Mutations in a nanobody modelled against CopZ

A single arginine stood out in the binding site, projecting from a β-strand amid acidic and small hydrophobic side chains. It belonged to the target, the copper chaperone CopZ from Eubacteriales. Every structure and binding effect described here was predicted by computation, not measured.

Target sequence: MREHAAFIVEEMSCEHCINTIKEKVSRLNGVYEVLVDLEAKRVVVEYDAERLDAETIKDTIEDAGYKVR

Starting nanobody: EVQLVESGGGVVQPGGSLRLSCAASGFTFIPDLMYWYRQAAGIERELIASISRGGIATYVDSVKGRFTISRDNSENTMYLQMNSLRAEDTGLYYCAAYEFRGGEYDVTKYWGQGTLVTVSS

This is the structural model for those sequences.
């Protein structure tokens, strides 16, 4: 089942930061798409809710060194 | 009720141009990011361009230099100027946007119905 989740990510101010988040989140099993809005400090993820949940995605972003609100 | 309505598709020869529009309505606030996707027959929709509320655009490599995304926030309308069209650009073009709700992680993706672009000699 495809679902979408949005995460507000602090200190996301550079292209390298965006690419790191995209790479790490995209490697999770069940992720279909990762979109980043630098102006809004927002990451939106489309994922398979039968294989992955929003808390795991949040944890992945935080493990990469970025605070999620 | 949120709606996205695409228009401007048609039949054009290779090397030609088209301008697509996506009129958005029913959002509480104008959308942050808006997107163009396209879908050729038999494959999944692919993201081709995005534009932020402030006008910052991104493109996939296959359309860079040929397509220009823009938006008019006062009209809540997004555009895609497509130049130097090729046969492989043929497909159904969709706009998409998200509405963010107050719940934790809570977001809804809305799609338009699509507008058909056919590039053929």

Residues were numbered sequentially along each chain, without an antibody scheme. The nanobody's CDR3 lay across the target's strands and reached a helix, while CDR1 and CDR2 met the stretch around target D37 and E39. Each design was made from, and compared with, the best so far, called the incumbent.

The first design, F100S in CDR3, was a far poorer predicted binder. The phenylalanine had rested on target A6, R42 and V44, and with serine the nanobody could not be placed reliably. A small hydroxyl side chain probably could not cover the two hydrophobic residues and the arginine's aliphatic stem.

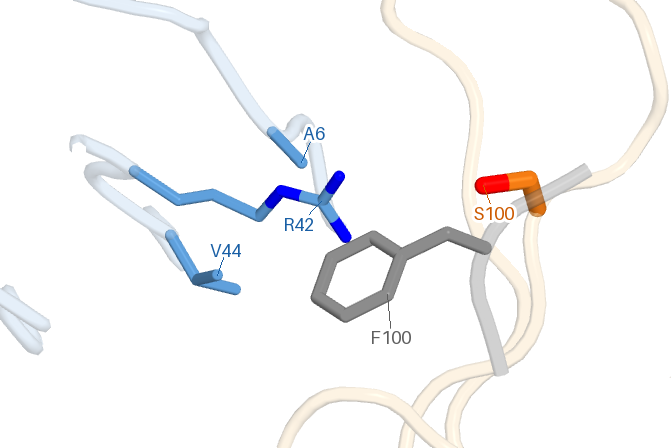
F100S beside target A6, R42 and V44, with the old side chain in gray, the new one in orange and target residues in blue. Here and below, any dashes link polar atoms that lie close in one sampled model; the text goes by what most predictions agree on, which may be fewer bonds.

L33P, in CDR1, was predicted to bind more weakly. Leucine had leaned against target D37, whereas the proline design had no dependable binding geometry. Proline has less reach and restricts the backbone, so it may have given up that contact or distorted the loop.

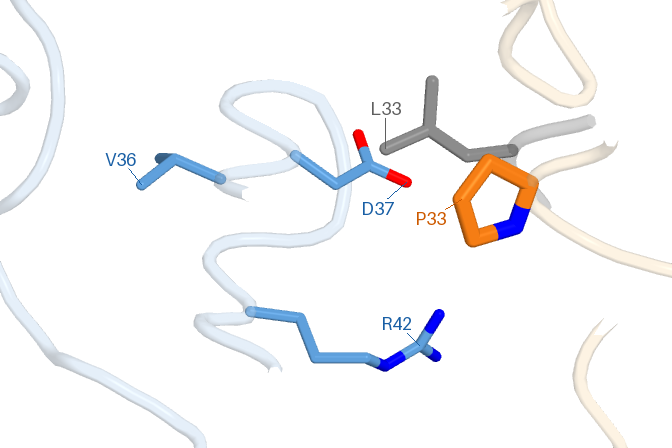
L33P with target V36, D37 and R42.

By the model, F100Q made the nanobody less likely to bind. No convincing arrangement replaced the ring's contacts with target A6, R42 and V44. The penalty was smaller than for serine, perhaps because glutamine is longer, but its polar amide seemed a poor substitute for a flat hydrophobic face.

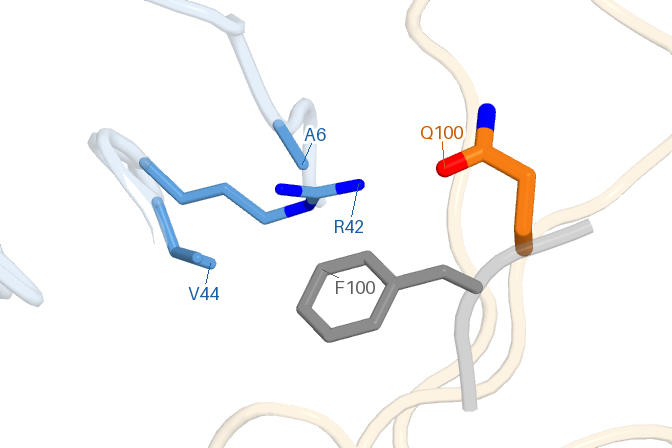
F100Q with target A6, R42 and V44.

The CDR2 mutation S52K was predicted to be severely damaging. Serine had sat against target E39 and hydrogen-bonded to it. Although lysine can pair with glutamate, the modelled complex became uncertain. Its long side chain probably did not fit where a short hydroxyl had already reached the acid.

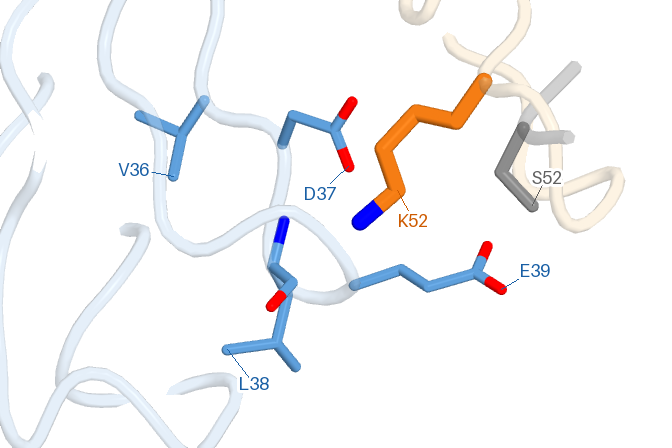
S52K with target V36, D37, L38 and E39.

Y98I, in CDR3, gave a poorer predicted binder. Tyrosine had spanned target H4, L35 and V44, and the isoleucine design found no trustworthy placement. Hydrophobicity alone was apparently insufficient, as a short, branched side chain would struggle to bridge the same strands.

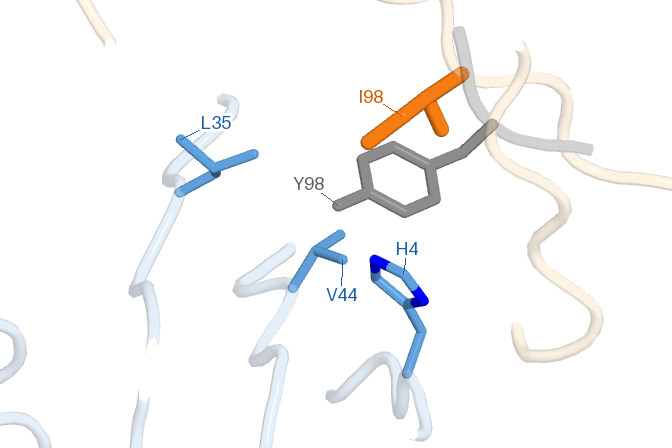
Y98I with target H4, L35 and V44.

With S52H, the nanobody was predicted to bind far more weakly. Histidine removed the hydroxyl that had bonded to target E39, and its own contacts could not be established. Both lysine and histidine can donate hydrogen bonds, so their shared problem was probably bulk.

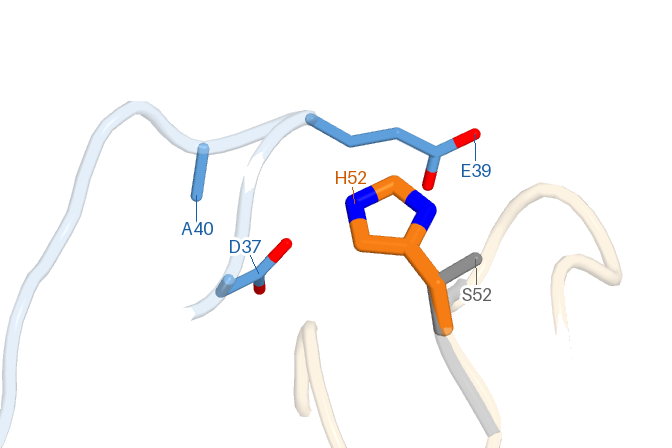
S52H laid onto the earlier design's pose, with target D37, E39 and A40.

D32S, in CDR1, was predicted to be advantageous and became the incumbent. Aspartate had formed a salt bridge with target R42 but also lay near the negative charge of target D37. Serine gave up the bridge and hydrogen-bonded to that aspartate. In this background, replacing repulsion with a neutral hydrogen bond may have outweighed the lost ion pair.

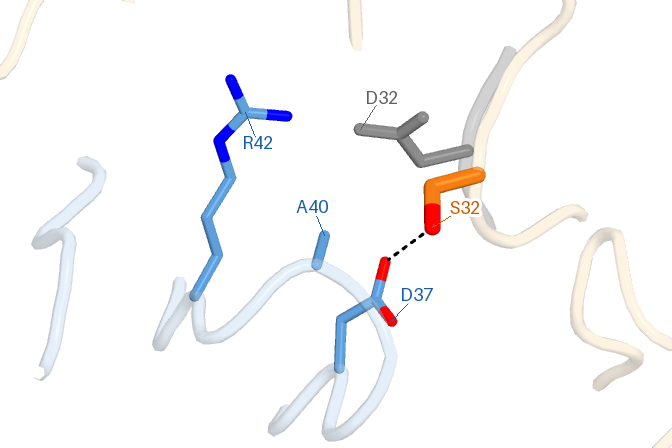
D32S with target D37, A40 and R42.

Adding L33M produced a better predicted binder, which was carried forward. Methionine lay against target D37 just as leucine had, so the contacts did not explain the gain. Its flexible, unbranched chain may simply have settled more comfortably on that surface.

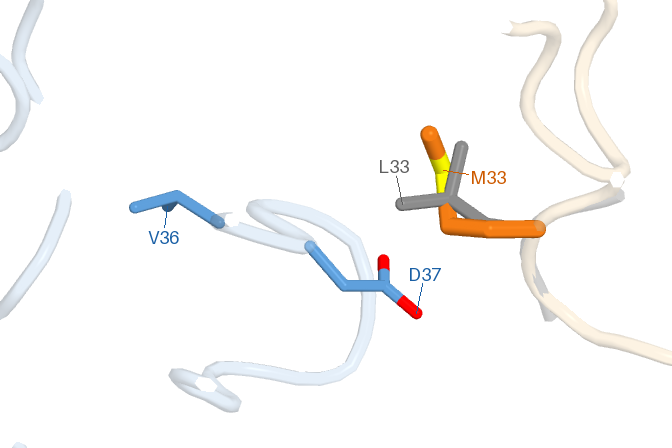
L33M with target V36 and D37.

E104P, in CDR3, was predicted to be tolerated without benefit, and the incumbent stayed. Glutamate had been close to the similarly charged target E55, while proline made no consistent contact. Either that repulsion cost little, or proline's backbone constraint offset the relief.

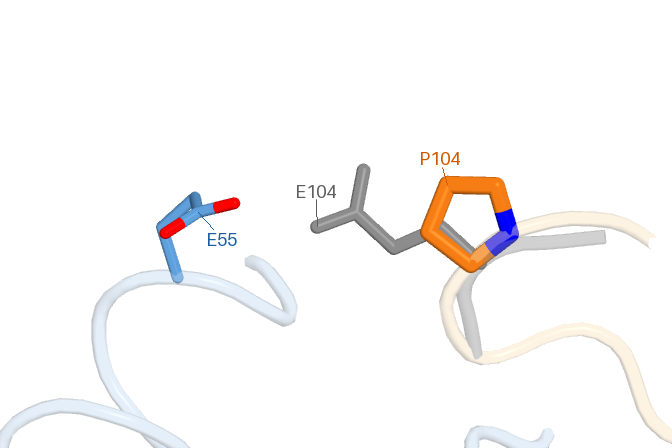
E104P with target E55.

The Y98L design was less likely to bind, by the model. Of tyrosine's partners, target H4, L35 and V44, leucine kept only V44. The rest of CDR3 shifted too. Binder Y105 lost its packing against target A5 and its backbone-to-backbone hydrogen bond with target A6, and instead touched target I8 and bonded to the backbone of target R69. Binder E104 moved from target E55 to I8. The tyrosine at 98 thus seemed both to cover the strands and to hold the loop in register.

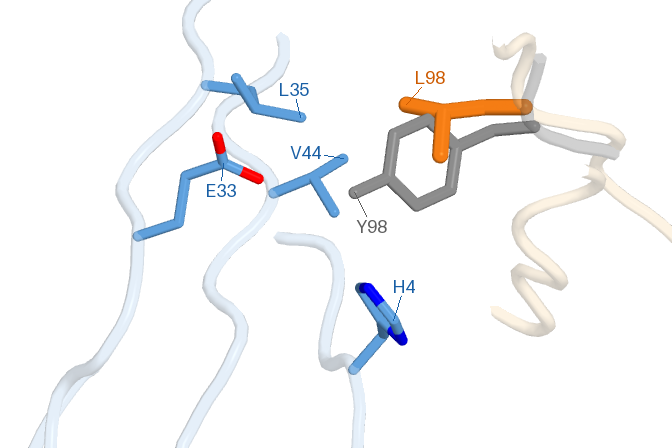
Y98L with target H4, E33, L35 and V44.

F100W was predicted to be highly damaging. Tryptophan still met target A6 and R42 but no longer V44. Binder Y105 also lost contact with target A5 and A54, along with its hydrogen bond to target E55. The larger ring probably sat differently and displaced the loop, suggesting that this position needed phenylalanine's shape as well as its hydrophobicity.

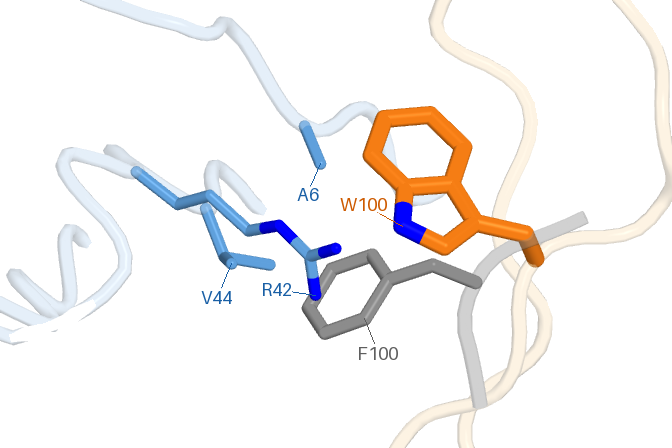
F100W with target A6, R42 and V44.

M33K was predicted to bind more weakly than the incumbent. Lysine preserved methionine's contact with target D37 and added a hydrogen bond to the backbone of target V36, but formed no salt bridge. Partly burying an unpaired charge may have cost more than the new bond returned.

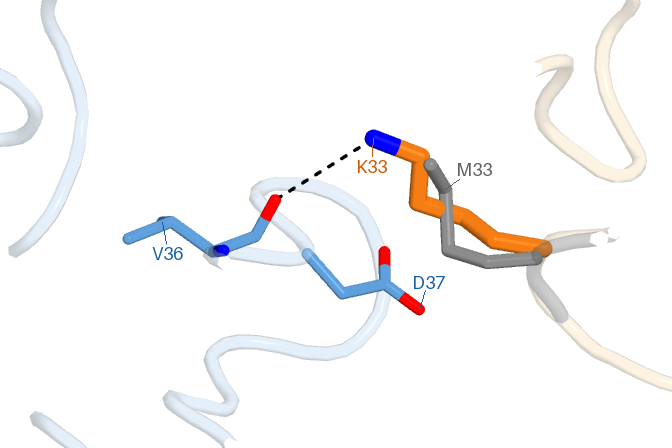
M33K with target V36 and D37.

A57G, in CDR2, left the nanobody about as likely to bind, by the model, and was not kept. Neither alanine nor glycine engaged the target steadily, consistent with a methyl group that contributed little to the interface.

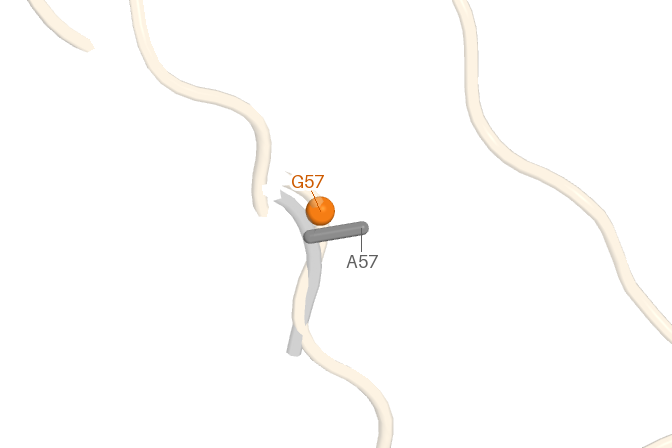
A57G, with no target residue near enough to draw.

With R101G in CDR3, the design was predicted to bind more tightly and took over as the incumbent. Neither residue had a persistent target contact, but neighbouring binder F100 now reached target A40 as well. Glycine's backbone freedom, or the absence of the bulky arginine, may have let the ring seat more fully.

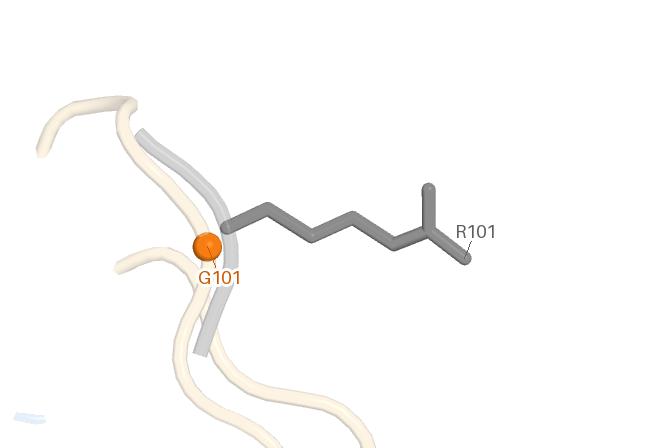
R101G, with no target residue near enough to draw.

G54R, in CDR2, was an equally good predicted binder, or nearly so, and was not adopted. Arginine retained glycine's backbone hydrogen bond to target E39 and also lay against that residue, without forming a salt bridge. The useful interaction here probably came from the main chain, which both residues supplied.

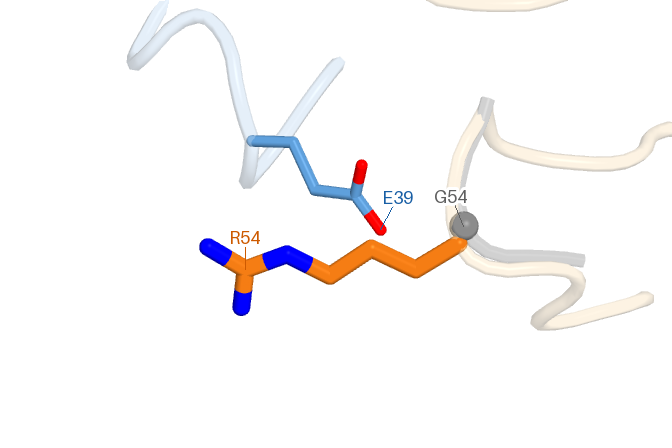
G54R with target E39.

The reversion S32D was predicted to be roughly neutral, so serine stayed. The hydrogen bond to target D37 gave way to the original like-charge approach and the salt bridge with target R42, and binder F100 lost its contact with target A40. The contacts did not explain why serine's earlier advantage had faded. That advantage may have depended on the background, which now included M33 and G101 in the binder.

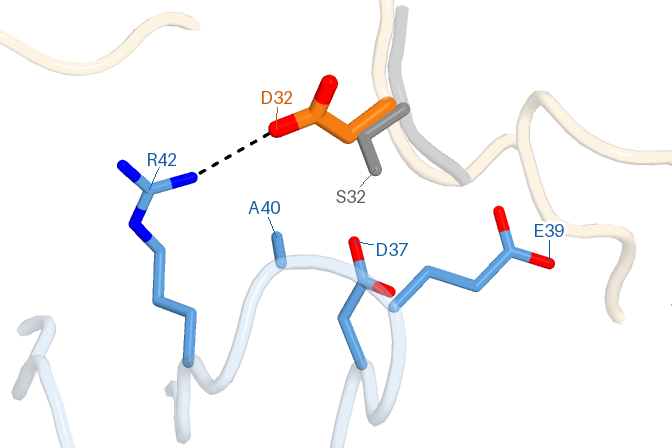
S32D with target D37, E39, A40 and R42.

The best design overall combined D32S, L33M and R101G. It was a far better predicted binder than the starting nanobody, and its interface was modelled with confidence.

Final nanobody: EVQLVESGGGVVQPGGSLRLSCAASGFTFIPSMMYWYRQAAGIERELIASISRGGIATYVDSVKGRFTISRDNSENTMYLQMNSLRAEDTGLYYCAAYEFGGGEYDVTKYWGQGTLVTVSS

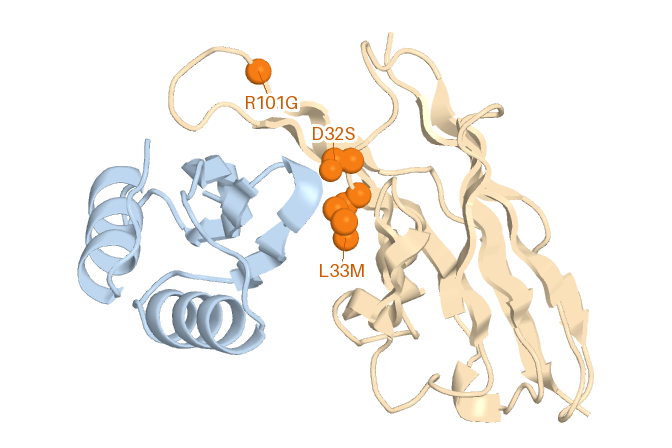
The whole final complex, with the target in pale blue, the binder in pale orange and side chains that differ from the start as orange spheres.

The predictions favored a binder that covered CopZ's strands with well-fitted aromatic rings: tyrosine at 98 over target H4, L35 and V44, and phenylalanine at 100 over target A6, A40, R42 and V44, with glycine beside it at 101. Binder Y105 and V107 extended this surface around target A5 and A6, binder Y35 covered target L35, and binder Y37 and K109 held target E33, although none of these was mutated.

Near target D37 and E39, the predictions favored neutral side chains: a small serine at binder position 52, a flexible methionine at 33 and, less decisively, serine at 32. Binder positions 54, 57 and 104 accepted the mutation tried at each without gain. The changes to avoid were aliphatic replacements at 98, polar or oversized side chains at 100, bulk at 52, and proline or lysine at 33. Acidic as this edge of the target was, no positive charge introduced against it improved predicted binding.